Antibody Fv against a porin family protein from a Betaproteobacteria bacterium

The target was a porin family protein from a Betaproteobacteria bacterium, and the sequence used may be only one domain of it. Porins are typically barrel-shaped proteins of the bacterial outer membrane. The binder was an antibody Fv, a heavy and a light variable domain. Both the structures and the binding outcomes on this page were computed from models, and none has been measured, so whether any of these designs binds is unknown.

Target sequence: MKKWLVAASLVSLCSFAQAESGVFLGLSMQLGGNISARDIGLTAKVVSSNREDRAVLGGGINVYPFGSGPTRVGLDVGAGYQGSRFGAMVGYDLLLGRPTLNAGYVNTSNR
Starting design: VH: EVQLQQSGPELVKPGASVKMSCKASGYTFLLWSMHWVKQKPGQGLEWIGYINPYNGDTKYNEKFKGKATLTSDKSSSTAYMELSSLASEDSAVYYCARSVALHIIRYWGQGTLVTVSA VL: NIMMTQSPSSLAVSAGEKVTMSCKSSQSLYYELTNMDALAWYQQKPGQSPKLLIYWVDERDSGVPDRFTGSGSGTDFTLTISSVQAEDLAVYYCHQYLDDPTFGGGTKLEIK

Predicted structure:
């Protein structure tokens, strides 16, 4: 049995305990210092619901490729709100050690 | 705001044990490991170990195994360190400290001075 | 354990001067997951607890003045204070967090 098939099956079995999840794609900004291009980046997160007009929890990967120096990678967790197709989240990057603000597209469903 | 309040100074005799406390406030105690660090007067910093307050797991610097014992109390949000078989080289300031990312230490207590004197 | 070696052990400068201090690790501090080196700098003023200045080599913690900058990679790292102020009197420690934490021996900065 392929491991990802088992993982997908376990996620399906837990679907009642986890609301239908959504995908949050957008921009992330690190807080706690002077803001520069270095602190603005991209994020991809899984959120606790794909419903419109809903408070959500989420987590995912942040990538900060702009500015000088190497591309930085972080792991973000947070909470936010999503409307029709867009959402905003506040988070904390568990690897980079800074709070974040995030705005992005969410693959919401209103049915 | 995050605060780590340590117990007061200790004057102890060689061979005795001492147990000091570190009371945490301003954050969810169970979510973050607590580190302990030794600093002898006029010297550098030496990592002792950490405790995960959620499950009680500990990791120690090999140098301090058998010397230090780390515990915590979930209900009071307090971490403890006990030092056994005290000797003059154990005279130091001992800090508790909390990480903010995997291994980055940002918040420090005020330190507990331990003086071992005959 | 990863050994951390700091130099010089002490130095004295006049206010307004530029200061650099060195930290070397016994092995690379590169952390693949973040694509950065796991190196921090702490300031300890007399009678006080250590204070985090810089982490991930060059990221200033909140409230740390711009005159403090970090640089380096791999095994060689530098803390620079561009214009030293009287309040910068302290011992500065480097610290690695790639593995079990270890600290350098410190660099004592005095202001003439």
């Amino acid at each position: 049995m392929k491991k990802w098939l088992v993982a997908a099956s376990l996620v399906s079995l837990c679907s009642f305990a986890q609301a239908e999840s959504g995908v949050f794609l957008g921009l992330s900004m690190q807080l706690g210092g002077n803001i520069s291009a270095r602190d603005i980046g991209l994020t991809a997160k899984v959120v606790s619901s794909n419903r419109e007009d809903r408070a959500v929890l989420g987590g995912g990967i942040n990538v900060y490729p702009f500015g000088s120096g190497p591309t930085r990678v972080g792991l973000d967790v947070g909470a936010g709100y999503q409307g029709s197709r867009f959402g905003a989240m506040v988070g904390y990057d568990l690897l980079l050690g800074r709070p974040t603000l995030n705005a992005g597209y969410v693959n919401t469903s209103n049915r | 705001e995050v605060q780590l309040q340590q117990s007061g100074p200790e004057l102890v005799k060689p061979g005795a044990s001492v147990k000091m406390s570190c009371k945490a406030s301003g954050y969810t105690f169970l979510l973050w490991s607590m580190h302990w660090v030794k600093q002898k007067p006029g010297q550098g910093l030496e990592w002792i170990g950490y405790i995960n307050p959620y499950n009680g797991d500990t990791k120690y610097n090999e140098k301090f195994k058998g010397k230090a014992t780390l515990t915590s109390d979930k209900s009071s949000s307090t971490a403890y360190m006990e030092l056994s078989s005290l000797a003059s080289e154990d005279s130091a300031v001992y800090y508790c400290a909390r990480s903010v990312a995997l291994h980055i230490i940002r918040y420090w207590g005020q330190g507990t001075l331990v003086t071992v004197s005959a | 354990n990863i050994m951390m070696t700091q130099s010089p052990s002490s130095l004295a400068v006049s206010a307004g001067e530029k200061v650099t201090m060195s930290c070397k690790s016994s092995q690379s501090l590169y952390y693949e997951l973040t694509n950065m080196d796991a190196l921090a700098w702490y300031q300890q003023k007399p009678g006080q607890s250590p204070k985090l200045l810089i982490y991930w080599v060059d990221e200033r913690d909140s409230g740390v003045p711009d005159r403090f900058t970090g640089s380096g990679s791999g095994t060689d790292f530098t803390l620079t204070i561009s214009s030293v102020q009287a309040e910068d009197l302290a011992v500065y420690y480097c610290h690695q967090y790639l593995d079990d934490p270890t600290f350098g021996g410190g660099t004592k900065l005095e202001i003439k």

Binder residues carry the prefix H: or L:, target residues carry none, and numbering runs sequentially along each chain rather than following an antibody scheme.

In the starting model, both chains met a greasy stretch of the target, Leu94 to Leu96, with arginines close by. From the heavy chain, H:Trp32 lay against Tyr92, H:Ala101 and H:Leu102 lay against Leu95, the backbone of H:Val100 hydrogen-bonded to Tyr92, and the side chain of H:Arg106 reached the backbone of Gly97. From the light chain, L:Thr34, L:Met36 and L:Trp56 covered the leucines, L:Asn35 held the backbone of Thr71, and L:Asp58 and L:Glu59 formed salt bridges with Arg38, Arg72 and Arg98. This design was the first baseline.

Round 1. Consider tyrosine in place of H:Leu102, a residue in CDR-H3 that rested on Leu95. Relative to the baseline, the predicted affinity of this binder for the target was neither raised nor lowered. The tyrosine still covered Leu95, and its backbone gained a hydrogen bond with that of Leu94, while L:Thr34 lost its contact with Leu96. These small gains and losses may have offset one another. The starting design stayed the baseline.

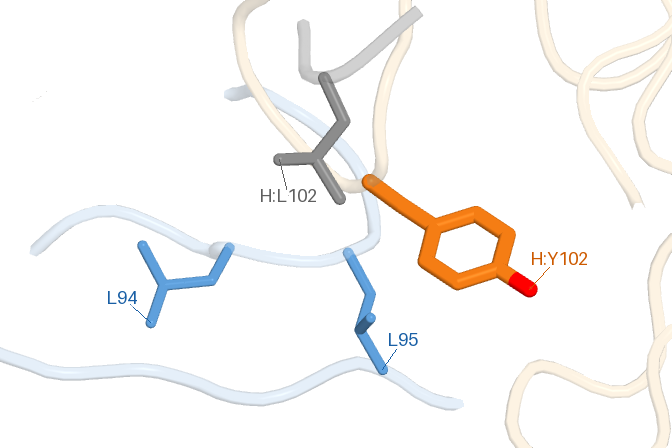
Tyrosine in place of H:Leu102, with the old side chain in gray, the new one in orange and target residues Leu94 and Leu95 in blue. Each close-up shows one of several predicted models, with close polar atoms joined by dashes; the description keeps to bonds found in a majority of the models.

Round 2. The substitution was asparagine in place of L:Ser62, at the edge of CDR-L2, where the serine only just reached Gly32. With it, this binder was predicted to grip the target about the same. The asparagine could not be placed with confidence, so its contacts are unknown. A position with so little contact probably had little to lose. The baseline was unchanged.

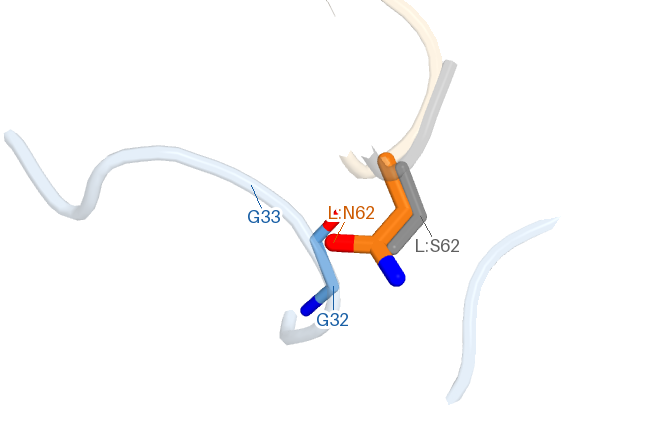
Asparagine in place of L:Ser62, near target residues Gly32 and Gly33.

Round 3. Next came phenylalanine in place of L:Met36, a CDR-L1 residue whose flexible, greasy side chain touched Arg72 and Leu96. Here is what the substitution did to this binder: it lowered predicted affinity. The phenylalanine had no reliable placement in the model, so the contacts cannot say why. The starting design remained the baseline.

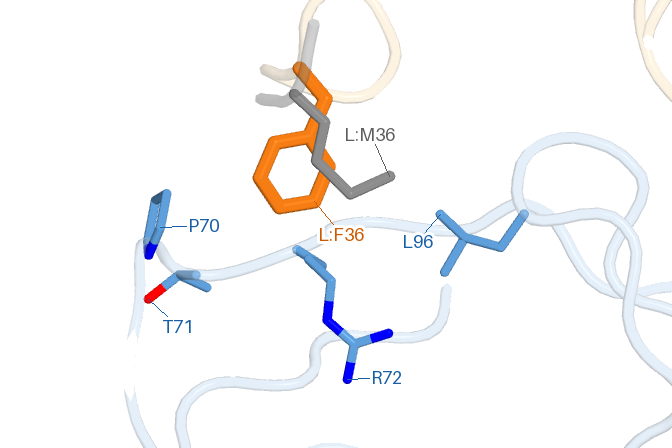
Phenylalanine in place of L:Met36, with target residues Pro70, Thr71, Arg72 and Leu96.

Round 4. Consider phenylalanine in place of H:Leu102, the same CDR-H3 residue as in round 1, resting on Leu95. Relative to the baseline, the predicted affinity of this binder was lowered. The new side chain was not confidently placed. An aromatic ring alone cannot be the problem, since tyrosine held level here, and the contacts leave the difference unexplained. The baseline did not move.

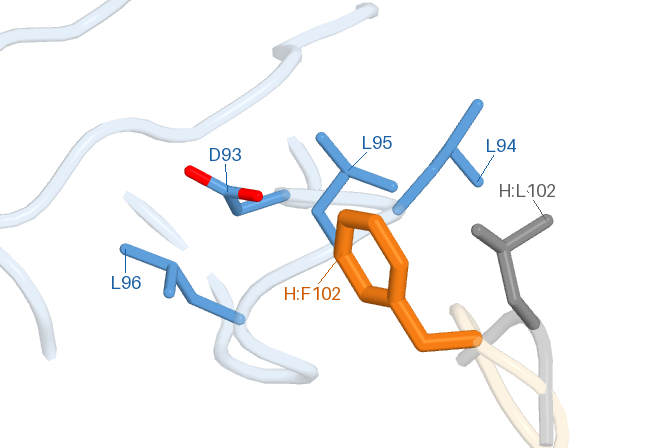
Phenylalanine in place of H:Leu102, laid onto the earlier design's pose, with target residues Asp93, Leu94, Leu95 and Leu96.

Round 5. The substitution was aspartate in place of L:Glu59 in CDR-L2. The glutamate made salt bridges with Arg38, Arg72 and Arg98, but also sat near the like-charged Asp39. With aspartate, this binder was predicted to grip the target better. The shorter acid kept its salt bridges with Arg72 and Arg98, gave up the one with Arg38, and still sat near Asp39. The negative charge these arginines call for was preserved, though the contacts do not show where the gain came from. The design with L:Asp59 became the new baseline.

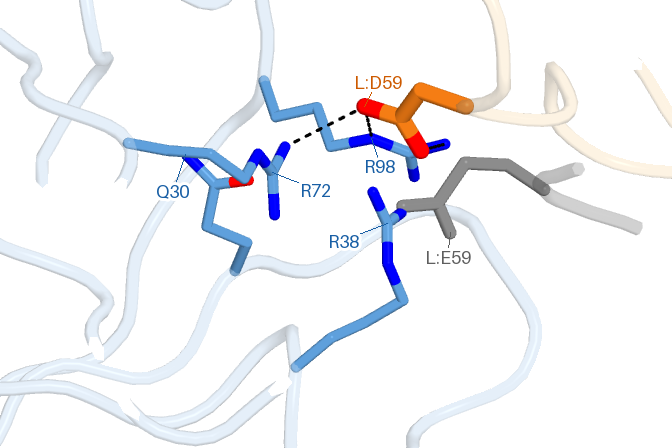
Aspartate in place of L:Glu59, with target residues Gln30, Arg38, Arg72 and Arg98.

Round 6. This round put leucine in place of L:Met36, which touched Arg72 and Leu96 from CDR-L1. Here is what that did to this binder: it raised predicted affinity by a wide margin. The leucine kept the contact with Arg72 but not the one with Leu96, and the neighboring L:Trp56 now lay against Leu95. Leucine is greasy like methionine but more compact, which may have suited this spot better. The design with L:Leu36 was carried forward as the baseline.

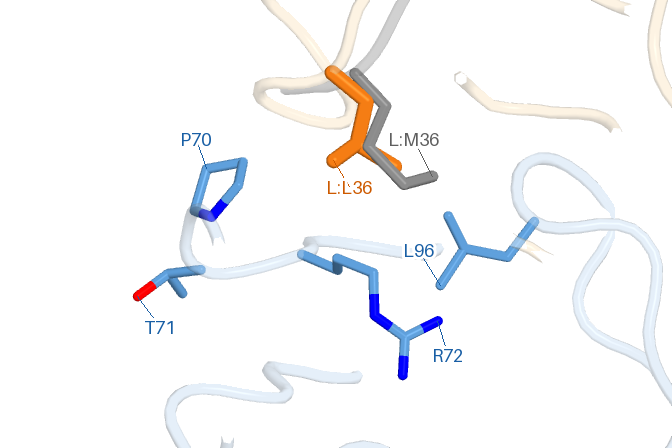
Leucine in place of L:Met36, with target residues Pro70, Thr71, Arg72 and Leu96.

Round 7. Consider phenylalanine in place of L:Asp58, the CDR-L2 acid that made a salt bridge with Arg38. Relative to the baseline, the predicted affinity of this binder was lowered. The ring lay against Pro70, as did L:Leu36. L:Asp59 bridged Arg72 rather than Arg98, and L:Trp56 lost its contact with Leu95. The likely cost was that an uncharged ring left Arg38 without its acidic partner. The baseline was kept.

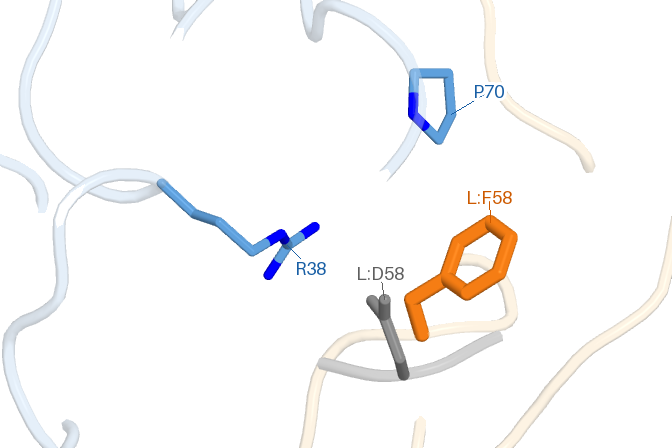
Phenylalanine in place of L:Asp58, with target residues Arg38 and Pro70.

Round 8. The substitution was threonine in place of L:Leu36, the CDR-L1 side chain now resting on Arg72. With it, this binder was predicted to grip the target far worse. The threonine made only a marginal approach to Arg72, and the hydrogen bond from the backbone of H:Val100 to Tyr92 disappeared. Threonine is smaller and more polar than leucine, so it probably filled the spot poorly. L:Leu36 stayed in the baseline.

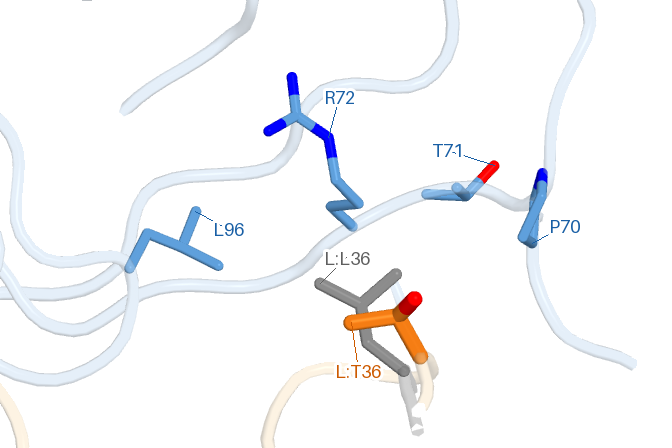
Threonine in place of L:Leu36, with target residues Pro70, Thr71, Arg72 and Leu96.

Round 9. Next was glycine in place of H:Ala101, whose small side chain in CDR-H3 touched Leu95. Here is what it did to this binder: it kept predicted affinity about unchanged. The glycine made only slight contacts, from Tyr92 to Gly97. H:Leu102 gained contact with Leu94, including a hydrogen bond between backbones, while H:Val100 lost its bond to Tyr92. L:Trp56 shifted its hydrogen bonding to the backbone of Leu96 and no longer lay against Leu95. The exchange of contacts may have balanced out. The baseline was unchanged.

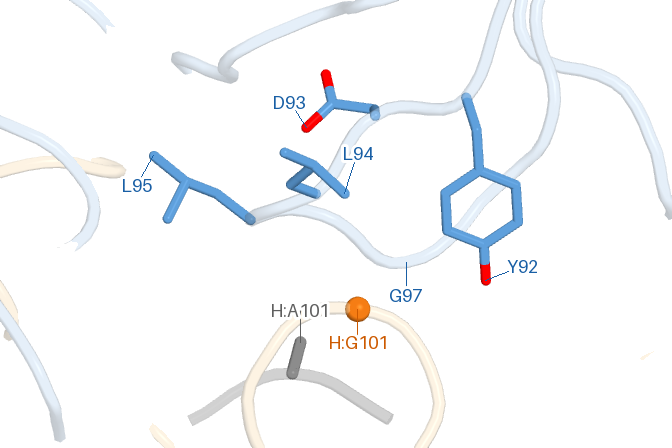
Glycine in place of H:Ala101, with target residues Tyr92, Asp93, Leu94, Leu95 and Gly97.

Round 10. Consider threonine in place of H:Tyr50, a CDR-H2 residue whose ring lay against Met1 at the start of the target chain. Relative to the baseline, the predicted affinity of this binder was neither raised nor lowered. The threonine had no lasting contact with the target, and the modelled pose shifted. The contact with Met1 therefore seems to have counted for little. The baseline stood.

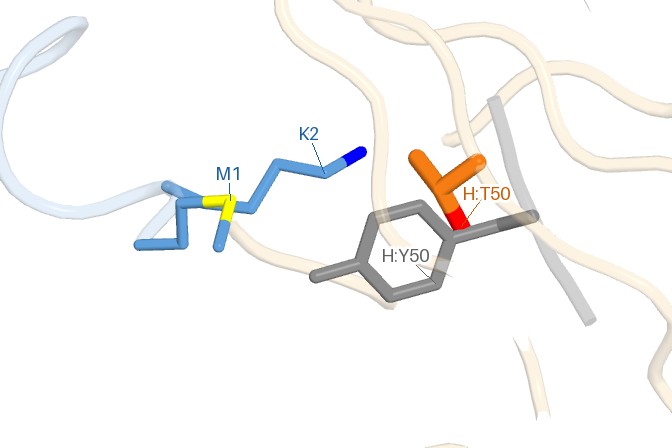
Threonine in place of H:Tyr50, with target residues Met1 and Lys2.

Round 11. The substitution was serine in place of L:Asn35 in CDR-L1, where the asparagine side chain hydrogen-bonded to the backbone of Thr71. With serine, this binder was predicted to grip the target far worse. Only faint contacts with Pro70, Thr71 and Val73 remained, and the hydrogen bond was gone. Serine is also polar but shorter, and probably could not replace that bond. L:Asn35 was retained in the baseline.

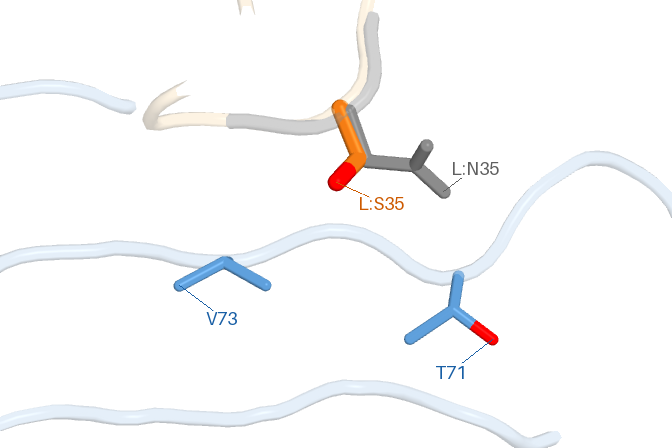
Serine in place of L:Asn35, with the old binder laid onto the new pose and target residues Thr71 and Val73.

Round 12. This round placed isoleucine at H:Val100 in CDR-H3, where the valine's backbone hydrogen-bonded to Tyr92. Here is what the substitution did to this binder: it raised predicted affinity. The backbone bond to Tyr92 persisted, while H:Arg106 lost its hydrogen bond to the backbone of Gly97. Isoleucine is slightly larger and greasier than valine, which may have helped, but the listed contacts show no gain that would explain the result. The design with H:Ile100 became the baseline.

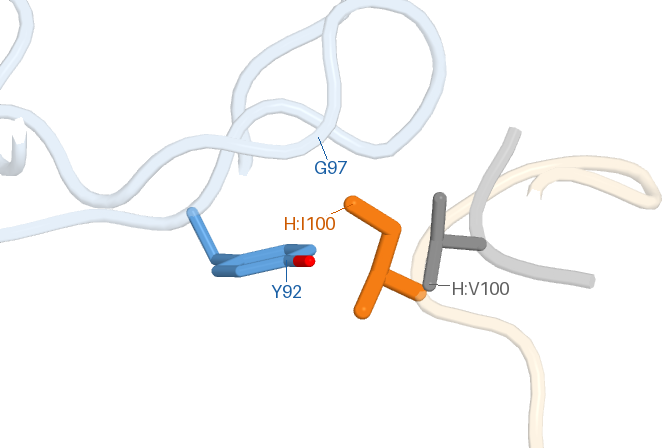
Isoleucine in place of H:Val100, with target residues Tyr92 and Gly97.

Round 13. Consider alanine in place of H:Leu31, a CDR-H1 residue with no lasting contact with the target. Relative to the baseline, the predicted affinity of this binder was neither raised nor lowered. The alanine made no lasting contact either, which fits a side chain that plays no direct part in the interface. The baseline was kept.

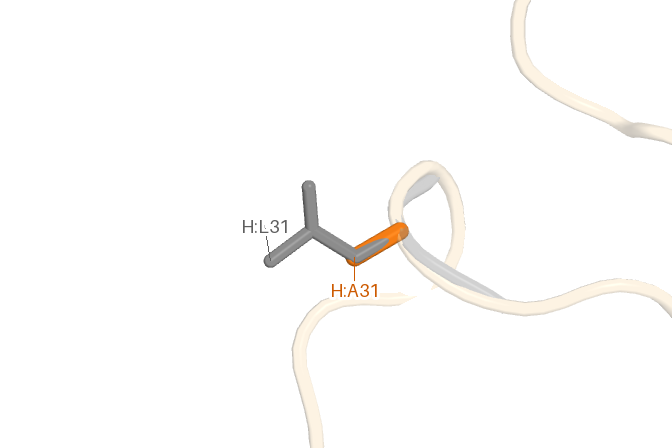
Alanine in place of H:Leu31, with the old binder laid onto the new pose and no target residue close enough to be drawn.

Round 14. The substitution was proline in place of L:Leu33, which rested on Val6 from CDR-L1. With it, this binder was predicted to grip the target far worse. The pose shifted, the proline lay against Leu96 instead, and the hydrogen bond between L:Asp66 and Asn34 was lost. Proline restricts the backbone, so it may have disturbed the loop that also carries L:Asn35 and L:Leu36. The baseline remained as it was.

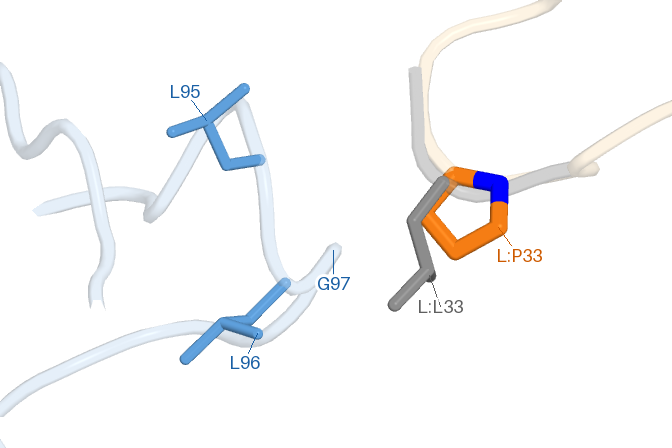
Proline in place of L:Leu33, with the old binder laid onto the new pose and target residues Leu95, Leu96 and Gly97.

Round 15. Next came tryptophan in place of L:Leu36, the residue resting on Arg72. Here is what it did to this binder: it lowered predicted affinity by a wide margin. The tryptophan touched both Pro70 and Arg72, the backbone of L:Trp56 hydrogen-bonded to Arg72, and L:Asp58 formed a salt bridge with Arg72. The bond between L:Asp66 and Asn34 was lost. More contact did not help, perhaps because so large a side chain was a poor fit. The baseline held.

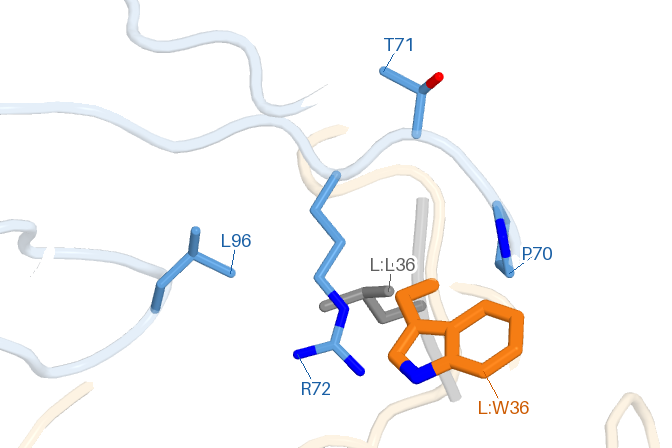
Tryptophan in place of L:Leu36, with target residues Pro70, Thr71, Arg72 and Leu96.

Round 16. Consider glutamine in place of L:Leu36, again at the contact with Arg72. Relative to the baseline, the predicted affinity of this binder was lowered by a wide margin. The glutamine still lay against Arg72, L:Thr34 gained a contact with Val73, and L:Asp59 gained a salt bridge with Arg38. Since contact was kept, the likely fault was a polar side chain where a greasy one was favored. The baseline was again unchanged.

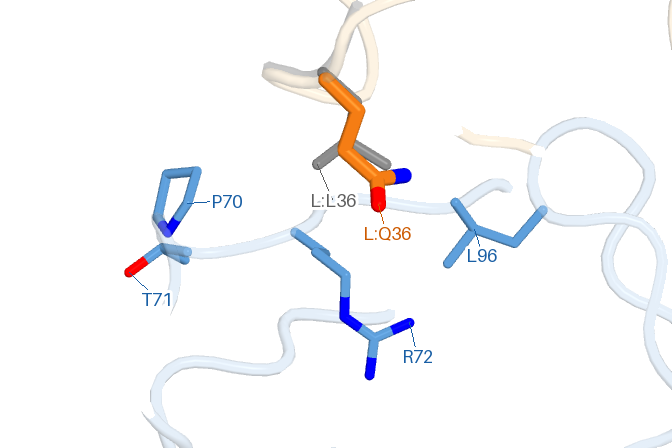
Glutamine in place of L:Leu36, with target residues Pro70, Thr71, Arg72 and Leu96.

The overall best was therefore the baseline set in round 12, which carried L:Asp59, L:Leu36 and H:Ile100. It was predicted to bind far better than the starting design, with a confidently modelled interface.

Final design: VH: EVQLQQSGPELVKPGASVKMSCKASGYTFLLWSMHWVKQKPGQGLEWIGYINPYNGDTKYNEKFKGKATLTSDKSSSTAYMELSSLASEDSAVYYCARSIALHIIRYWGQGTLVTVSA VL: NIMMTQSPSSLAVSAGEKVTMSCKSSQSLYYELTNLDALAWYQQKPGQSPKLLIYWVDDRDSGVPDRFTGSGSGTDFTLTISSVQAEDLAVYYCHQYLDDPTFGGGTKLEIK

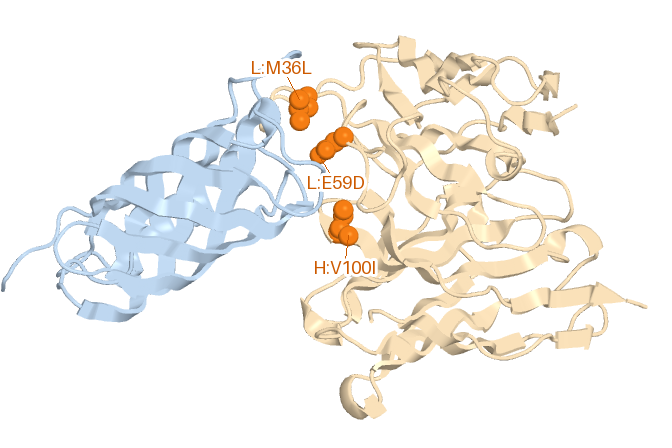
The whole final complex, with the target in pale blue, the binder in pale orange and the side chains that differ from the start as orange spheres.

What this target wants from a binder

The predictions favored a light chain that reads the target closely through CDR-L1 and CDR-L2. L:36, beside Arg72, was the most telling position. Leucine did best there, ahead of methionine, while threonine, glutamine and tryptophan all fell far behind leucine, and phenylalanine fell behind methionine. That points to a compact, greasy side chain, neither polar nor bulky and aromatic. At L:35 the predictions favored asparagine, which can hold the backbone of Thr71, over the shorter serine. At L:33 they favored leucine and spoke strongly against proline.

The arginines call for acids. Aspartate at L:58 answered Arg38 and should not give way to a greasy ring. At L:59 aspartate was favored over glutamate, though only these two acids were compared.

On the heavy chain, isoleucine was favored over valine at H:100, for reasons the contacts leave open. At H:102, next to Leu95, leucine and tyrosine were about equal and phenylalanine was worse. H:31, H:50, H:101 and L:62 each tolerated the one substitution tried, so they look like freer positions. H:Trp32 against Tyr92 and L:Trp56 against the leucines were part of the final modelled interface but were never varied, so their importance remains an assumption.